# Designing a nanobody against a SiaC family domain

The target was a SiaC family regulatory phosphoprotein domain-containing protein from unclassified Bacteroidota, possibly a single domain of it. The site was a largely helical surface where charged residues bordered a hydrophobic patch.

Target sequence: MNAQIIEPTIQTPYICFDPHNNKFEISGKSLPEDADEFYKPLIKWLENYKKNPNKETNFNIKLDYYNTSSARYINTIIKVLANLSLTHKVKIFWYYREIDEDMQLMGEGYSESTGVDFELVEI

Starting nanobody (VHH) sequence: QVQLVESGGGLVQAGDSLRLSCAASGLNFRYYALGWFRQAPGREREFVASIFGTGSTDYGTDSVKGRFAISRDNAKNTMYLQMNSLKPEDTAVYYCAADLVRPLSDDADYWGQGTQVTVSS

Here is the predicted structure of the unmutated complex.
Amino acid sequence: MNAQIIEPTIQTPYICFDPHNNKFEISGKSLPEDADEFYKPLIKWLENYKKNPNKETNFNIKLDYYNTSSARYINTIIKVLANLSLTHKVKIFWYYREIDEDMQLMGEGYSESTGVDFELVEI
Amino acid sequence: QVQLVESGGGLVQAGDSLRLSCAASGLNFRYYALGWFRQAPGREREFVASIFGTGSTDYGTDSVKGRFAISRDNAKNTMYLQMNSLKPEDTAVYYCAADLVRPLSDDADYWGQGTQVTVSS
């Protein structure tokens, strides 16, 4: 399956979904003018990845900030990964800056509600 | 199962105060964005206020921010909306909502049934 790599912009995060190198990352800021256009292809890519996934998926979420429309897609991505975790090993690394208590609490909430192996990473 | 139950609505006169409550079961309030929306007849549902587990708050308009105060009691799994200096334009059905996704929006996962607030002049 071909990797999905998108370079960051001022408004959109870096994306690296690369099964061959076992690298999965969303990082930076997410303020897309059209979140549907940015994220729907990524969701479709992940749904296809679930058909023949790696034995172990280590997924890195390192977002400095995201708006409401992006938040819905981040939630969807986490739900896709939670579904994958029912049959394959999945670990989510959730990054938060020390001063960003809201981001920390969001990661704790996702860990609690999904039961996926989250590692909360202070930066 | 998650349930959100509003209470405290009623008929009041302009200038009066009301306190709405939203009791939750089946979720841990600490991790959820909690909030209030309202819907007047013939209008779209609008955001009133929200509060997150860190205590940070957000309000829909400056008029609401100056008159309404949102708070929470995590030990009781209950959220409150203190509404002061009520105006006839505040007449609406008030809904509590909860979601893991922040900021809170009108597609939240969990909703109460609503409580009517009517403000007469």

All structures and outcomes here were computed, not measured, and real binding may differ. Numbering is sequential along each chain, not by an antibody scheme, and residues belong to the nanobody unless assigned to the target.

At the start, all three binding loops (CDRs) met the site. In CDR1, Arg30 rested on target Leu105, and Tyr31 lay across target Leu105, Glu108, Gly109 and Glu112. In CDR2, Phe52 and Thr54 sat against target Asp102. CDR3 reached from that aspartate, which paired with Arg102, to target Arg72, which paired with Asp99 and Asp107.

## The contacts of the three loops

Trial 1 made Ser56→Arg in CDR2, and predicted binding was about the same. Serine had only grazed target Asp102, and arginine did likewise, forming no salt bridge despite its opposite charge. Phe52 lost its contact with target Leu105. The starting design remained the running best.

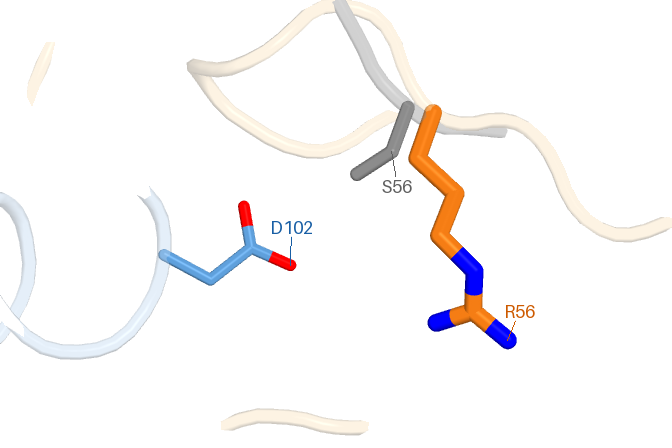
Ser56→Arg beside target Asp102, with the old side chain gray, the new one orange and the target blue. Dashes in these pictures mark polar contacts in a single prediction; some don't hold up in repeat predictions, and the text doesn't count them.

Trial 2 combined Tyr31→Arg/Ala108→Pro, which the calculation strongly disfavored. Tyr31 had covered a stretch of target helix, whereas Ala108 in CDR3 had only brushed target Arg72. The variant could not be placed reliably on the target. Losing the aromatic ring was a plausible cause, although proline may also have distorted CDR3.

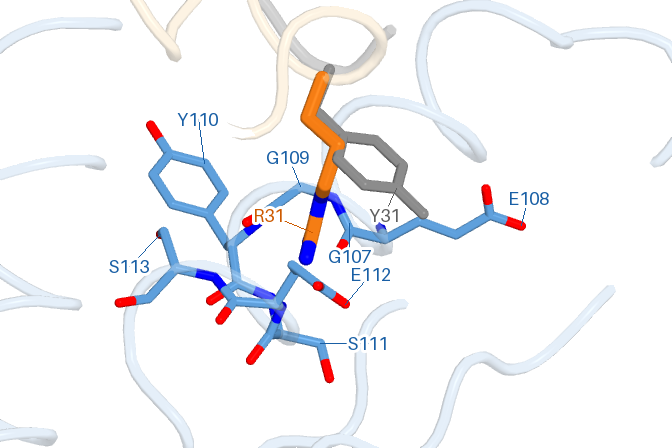
Tyr31→Arg, overlaid on the earlier design's pose, near target Glu108, Gly109 and Glu112.

With Phe52→Ser in trial 3, predicted binding was stronger. This CDR2 phenylalanine had lain against target Asp102, Leu105 and Met106. Serine made no lasting contact, and Thr54 lost its hydrogen bond to target Asp102, so the contacts did not explain the gain. Perhaps a rigid, nonpolar ring was a poor neighbor for a carboxylate. The Ser52 design became the running best.

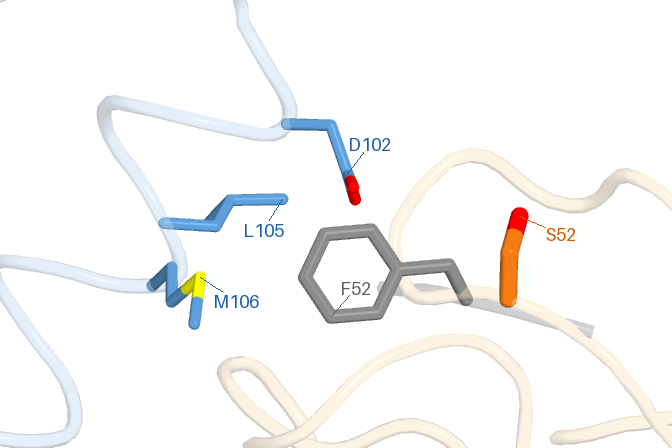
Phe52→Ser with target Asp102, Leu105 and Met106.

Trial 4, Tyr32→Ser/Val101→Glu, was computed to be highly unfavorable. Tyr32 in CDR1 had been at the fringe, near target Ser113, while Val101 in CDR3 had nestled against target Ala71, Arg72 and Asn75. No dependable arrangement emerged for the variant. Partly burying a charge in valine's place may have been costly, but Tyr32 could also have supported the loops.

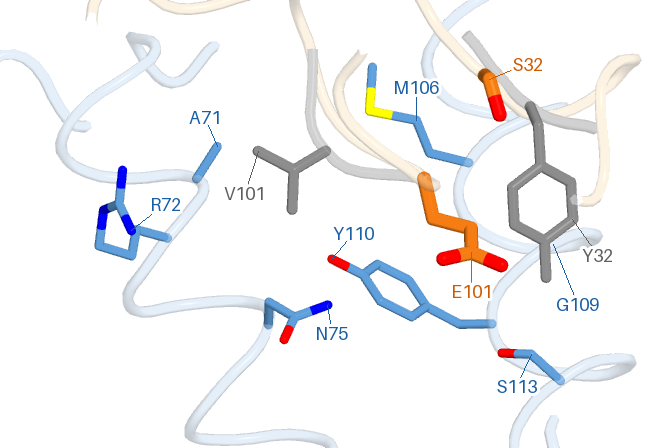
Val101→Glu and Tyr32→Ser with target Ala71, Arg72, Asn75 and Ser113.

Tyr31→Arg/Arg102→Leu followed in trial 5, and predicted binding was far weaker. The pair removed both the CDR1 ring on the target helix and the CDR3 charge that had paired with target Asp102. The resulting complex was too uncertain to interpret. Arg31 was shared with trial 2, which cast suspicion on it without isolating its effect.

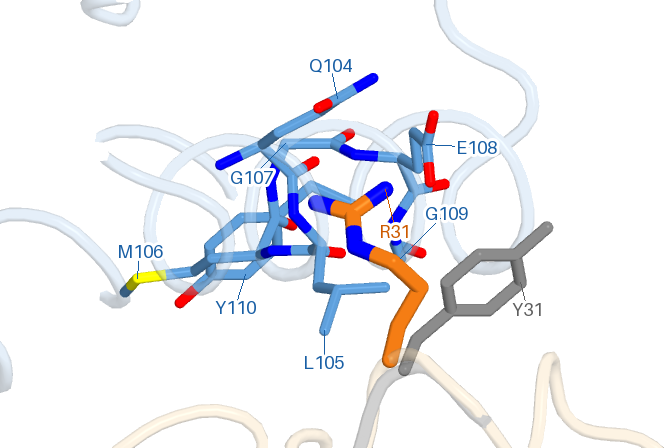
Tyr31→Arg, overlaid on the earlier design's pose, near target Leu105, Glu108 and Gly109.

In trial 6, Gly53→Gln/Ser105→Gly was disfavored by the calculation. Gly53 in CDR2 had lightly touched target Asp102 and Leu105, as Ser105 in CDR3 had touched target Arg72. Neither replacement kept a stable contact. Glycine permits backbone angles that other residues resist, so removing it from one loop and adding it to another may have altered either.

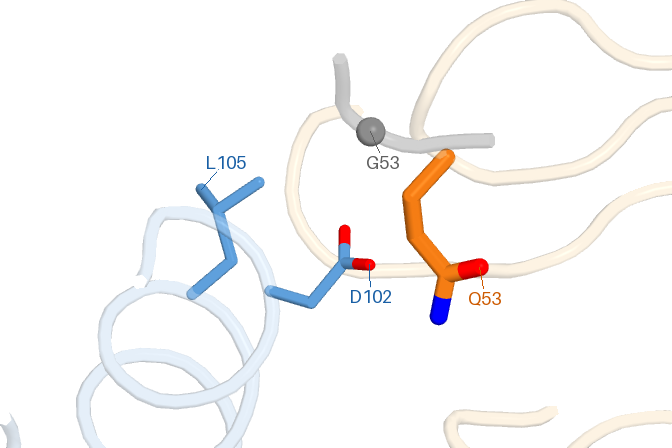
Gly53→Gln with target Asp102 and Leu105.

## CDR3 along the target helices

Trial 7 introduced Asn28→Lys/Leu100→Tyr and gave weaker predicted binding. Lys28 in CDR1 turned a glancing contact with target Glu112 into a salt bridge. Leu100 had rested on target Gly109 and Tyr110; tyrosine instead met target Gly109 and Ser113 and hydrogen-bonded to the glycine's backbone.

The nanobody also shifted. Ser52 and Thr54 gained hydrogen bonds to target Asp102, but Arg102 lost its salt bridge there, and Val101 left target Ala71 and Asn75. The new polar contacts apparently did not repay the disturbance to CDR3.

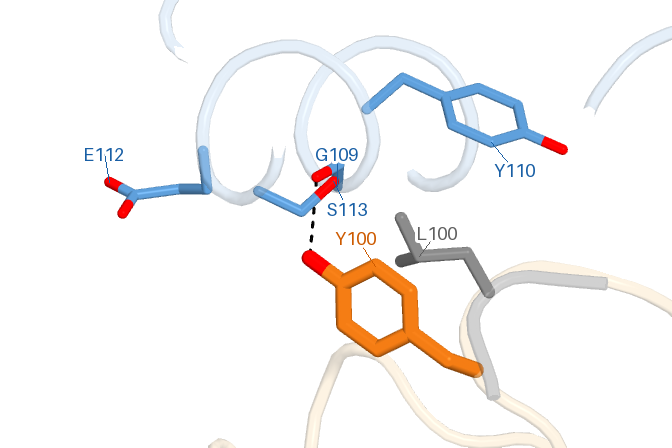
Leu100→Tyr with target Gly109, Tyr110, Glu112 and Ser113.

Phe29→Ile/Arg102→Pro, in trial 8, was computed to be unfavorable. Position 29 in CDR1 had no persistent target contact with either side chain. Pro102 exchanged the salt bridge to target Asp102 for nonpolar contact with target Met106, while Thr54 and Ser105 regained hydrogen bonds to target Asp102 and Arg72, respectively. The cost could have come from the lost charge pair or from altered packing within CDR1.

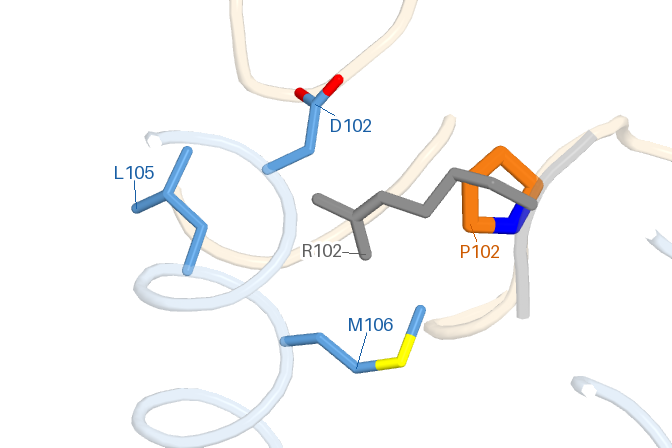
Arg102→Pro with target Asp102, Leu105 and Met106.

Trial 9 tested Pro103→Glu alone, and predicted binding weakened. Proline had leaned on target Thr68, whereas glutamate made a backbone hydrogen bond to it. Arg102 reached target Tyr65 and Thr54 bonded to target Asp102, but Val101 lost target Asn75. Because proline restricts the backbone, its removal may have left this part of CDR3 less well organized.

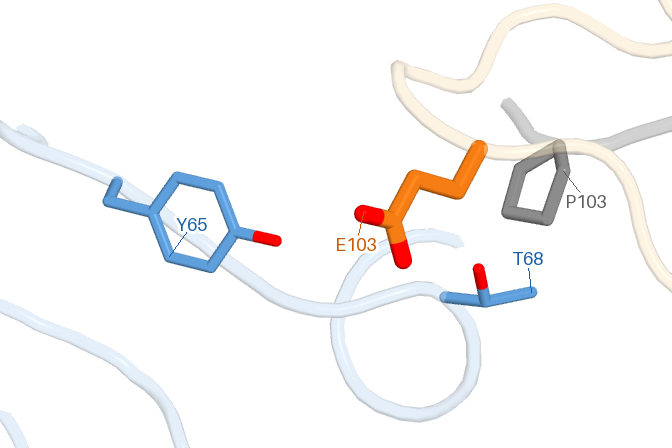
Pro103→Glu with target Tyr65 and Thr68.

## The face from target Glu101 to Glu112

Trial 10 repeated Ser56→Arg, now alongside Ser52, and predicted binding was essentially unchanged. Neither residue at position 56 engaged the target. Gly53 and Thr54 gained backbone hydrogen bonds to target Asp102 with no clear computed benefit, and the mutation was not kept.

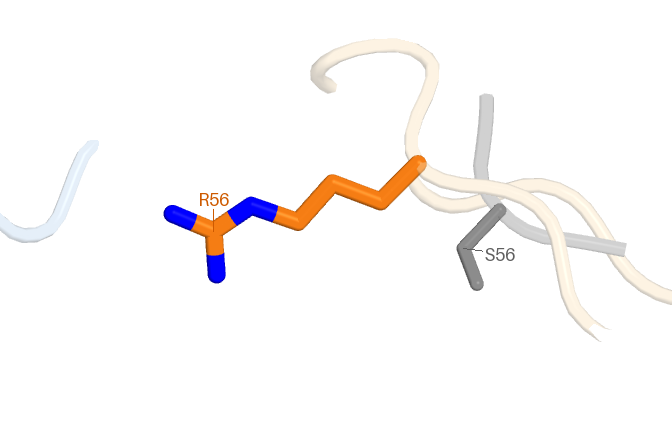
Ser56→Arg, with no target residue close enough to be drawn.

Tyr31→Met/Leu100→Asp was heavily disfavored by the calculation in trial 11. Tyr31 and Leu100 had both covered target Gly109, with the leucine extending to target Tyr110. The variant had no trustworthy placement. A helical glycine leaves a shallow surface that nonpolar side chains can cover, and a flexible methionine together with a charged aspartate probably covered it poorly.

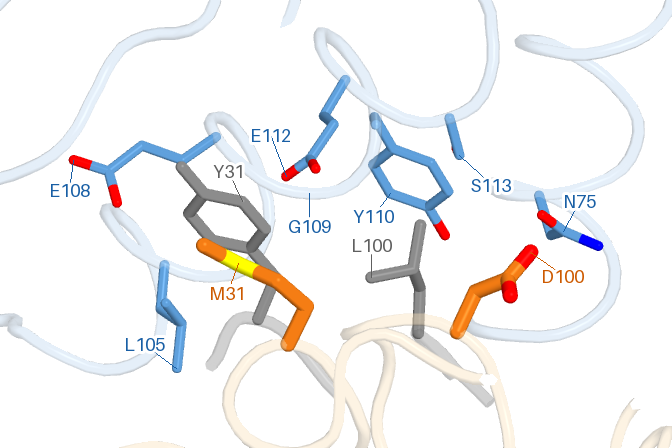
Tyr31→Met and Leu100→Asp with target Leu105, Gly109, Tyr110 and Glu112.

Trial 12 made Thr54→Ser/Asp106→Ser, which was computed to be favorable. Ser54 kept threonine's contact with target Glu101 and added backbone and side-chain hydrogen bonds to target Asp102. Ser52 and the Gly53 backbone also bonded to that aspartate. Position 106 in CDR3 had no steady partner before or after.

Dropping threonine's methyl group may have let CDR2 settle around the carboxylate, although removing the charge at 106 could also have contributed. Both mutations joined Ser52 in the running best.

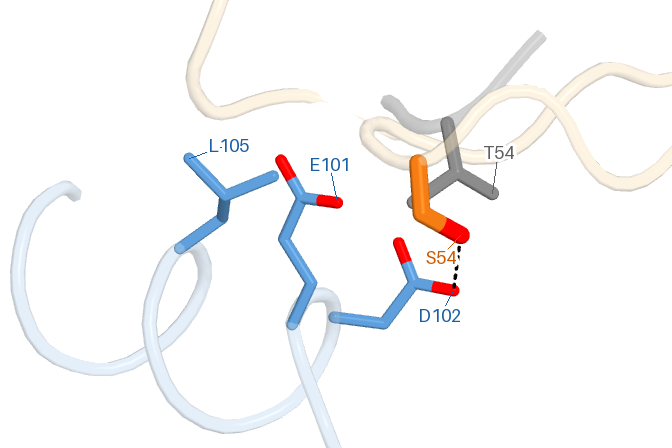
Thr54→Ser with target Glu101, Asp102 and Leu105.

## CDR2 and CDR3 around target Asp102

Arg102→Pro was made on its own in trial 13, and predicted binding was weaker. The salt bridge to target Asp102 gave way to a backbone hydrogen bond with target Tyr66. Val101 left target Arg72 for target Met106 and Tyr110. With Pro103 still next door, these new contacts seemingly could not compensate for the ones lost.

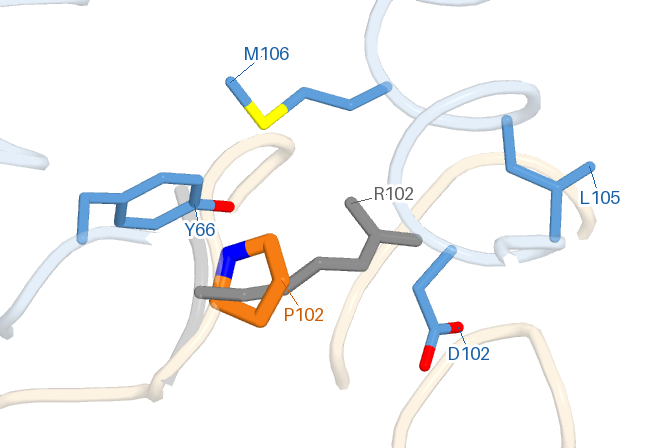
Arg102→Pro with target Tyr66, Asp102 and Met106.

Trial 14 paired Ser56→Arg/Arg102→Pro, and the calculation disfavored it. Position 56, previously out of contact, now formed a salt bridge with target Asp102, and Pro102 again bonded to target Tyr66. Val101 moved from target Arg72 and Asn75 to target Tyr66, Met106 and Tyr110, while Asp99 lost its salt bridge to target Arg72. Supplying the positive charge from CDR2 thus did not rescue this rearranged CDR3.

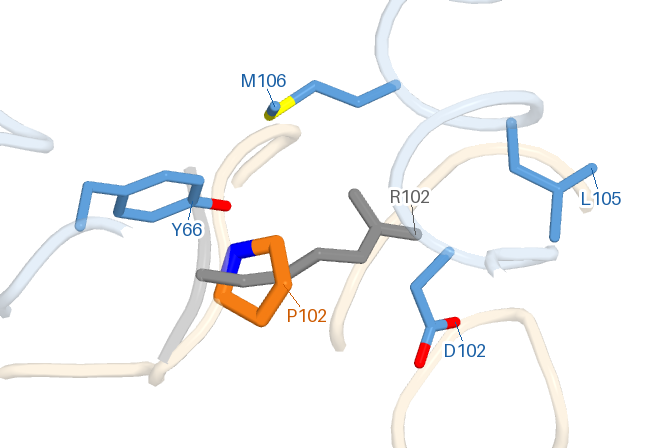
Arg102→Pro near target Tyr66, Asp102, Leu105 and Met106.

Ser52→Lys left predicted binding roughly level in trial 15. Serine's hydrogen bond to target Asp102 was replaced by simple contact, without a salt bridge. Tolerance of a long, flexible residue suggested that size alone had not been the drawback of Phe52. The running best retained serine.

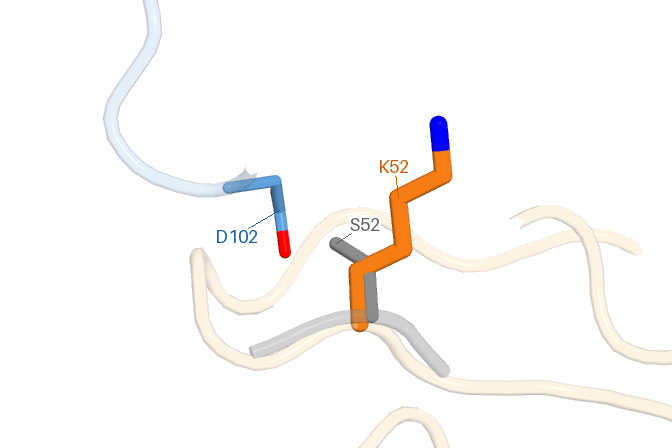
Ser52→Lys beside target Asp102.

Trial 16 combined Arg102→Pro/Pro103→Glu, and predicted binding was stronger. Pro102 gave up the salt bridge to target Asp102 and tucked against target Tyr66, Asn67 and Met106. Glu103 replaced proline's contact with target Thr68 by a backbone hydrogen bond. Leu100 and Asp107 gained backbone hydrogen bonds to target Tyr110 and Arg72, respectively, and Val101 traded target Arg72 and Asn75 for target Thr68.

Each mutation had been computed to be unfavorable alone, Pro102 in this same background and Glu103 in an earlier one. Together they moved the proline back one position, which may have kept the loop constrained while giving it a better-fitting shape. The pair was carried into the running best.

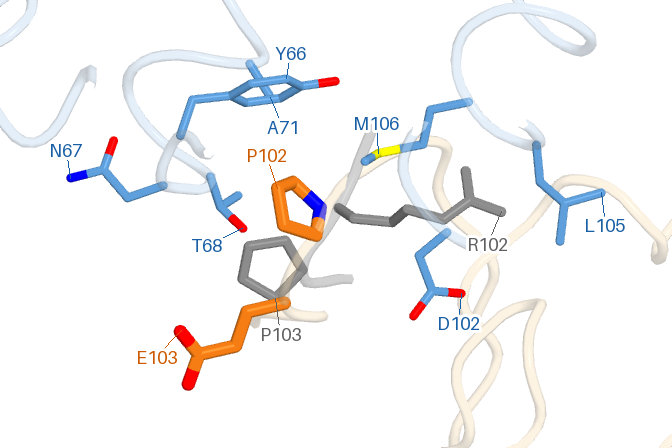
Arg102→Pro and Pro103→Glu with target Tyr66, Asn67, Thr68 and Met106.

## The CDR2 turn and the other loops

Trial 17 restored two starting residues through Ser54→Thr/Ser106→Asp, and predicted binding was much weaker. Thr54 still touched target Glu101 and hydrogen-bonded to target Asp102, but the bonds to that aspartate from Ser52 and from the backbone at 53 and 54 disappeared. Pro102 also lost target Met106, while position 106 stayed out of contact. This mirrored trial 12 and suggested that serine suited the turn better, though the two mutations were again not separated.

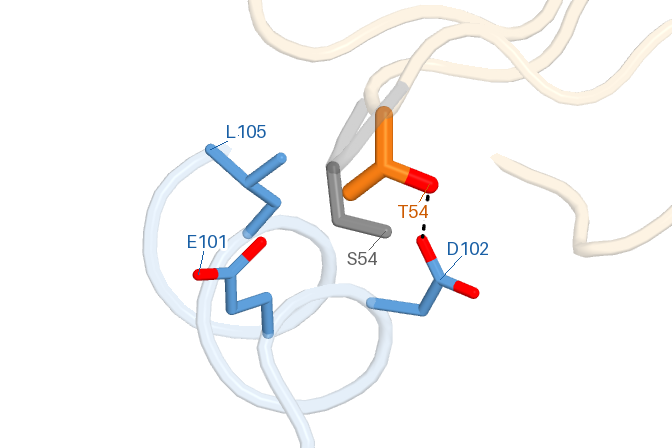
Ser54→Thr with target Glu101, Asp102 and Leu105.

In trial 18, Tyr31→His/Gly53→Lys was computed to be very unfavorable. Tyr31 had spanned the target helix from Leu105 to Glu112, and the Gly53 backbone had bonded to target Asp102. The variant's position could not be established with confidence. Histidine's smaller, more polar ring may have covered the helix less well, and lysine may have strained the CDR2 turn.

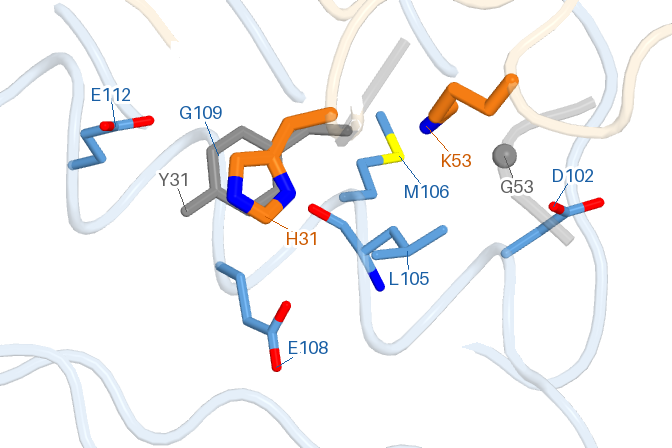
Tyr31→His and Gly53→Lys with target Asp102, Leu105, Gly109 and Glu112.

## The interface as a whole

The overall best was the design from trial 16, carrying Phe52→Ser/Thr54→Ser/Arg102→Pro/Pro103→Glu/Asp106→Ser. Its predicted binding was far stronger than that of the start, and its interface was modelled with confidence.

Final sequence: QVQLVESGGGLVQAGDSLRLSCAASGLNFRYYALGWFRQAPGREREFVASISGSGSTDYGTDSVKGRFAISRDNAKNTMYLQMNSLKPEDTAVYYCAADLVPELSSDADYWGQGTQVTVSS

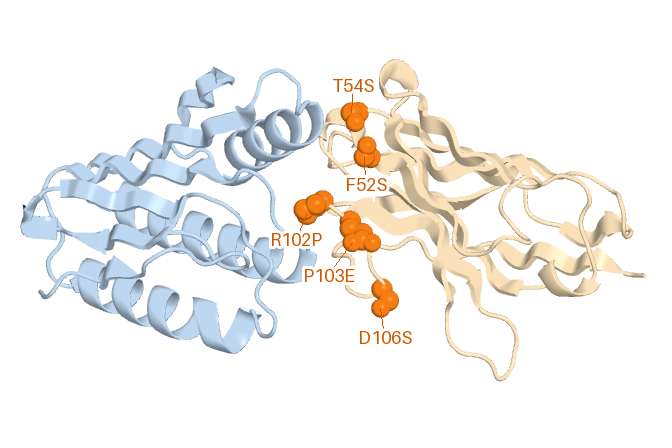
The whole final complex, with the target pale blue, the nanobody pale orange and the side chains that differ from the start as orange spheres.

The predictions favored aromatic and nonpolar cover over the helix around target Gly109, provided by Tyr31 and Leu100, with Arg30 resting on target Leu105. Around target Asp102 they favored a compact, polar turn of Ser52, Gly53 and Ser54, offering hydroxyl and backbone hydrogen bonds. Lysine was tolerated at 52, and arginine at 56 brought no computed gain.

In CDR3, the favored design placed a small hydrophobic Val101 against target Thr68 and Ala71, and an acidic Asp99 and the Asp107 backbone against target Arg72. Pro102 fitted against target Tyr66, Asn67 and Met106, but was favored only together with Glu103, which bonded to target Thr68 through the backbone.

The calculation argued against phenylalanine at 52, against Thr54 together with Asp106, and against making either half of the proline shift alone. It also disfavored every variant that replaced Tyr31, Gly53, Leu100 or Val101. Those replacements always came with a second mutation, so the predictions supported preserving these residues without showing how much each one contributed.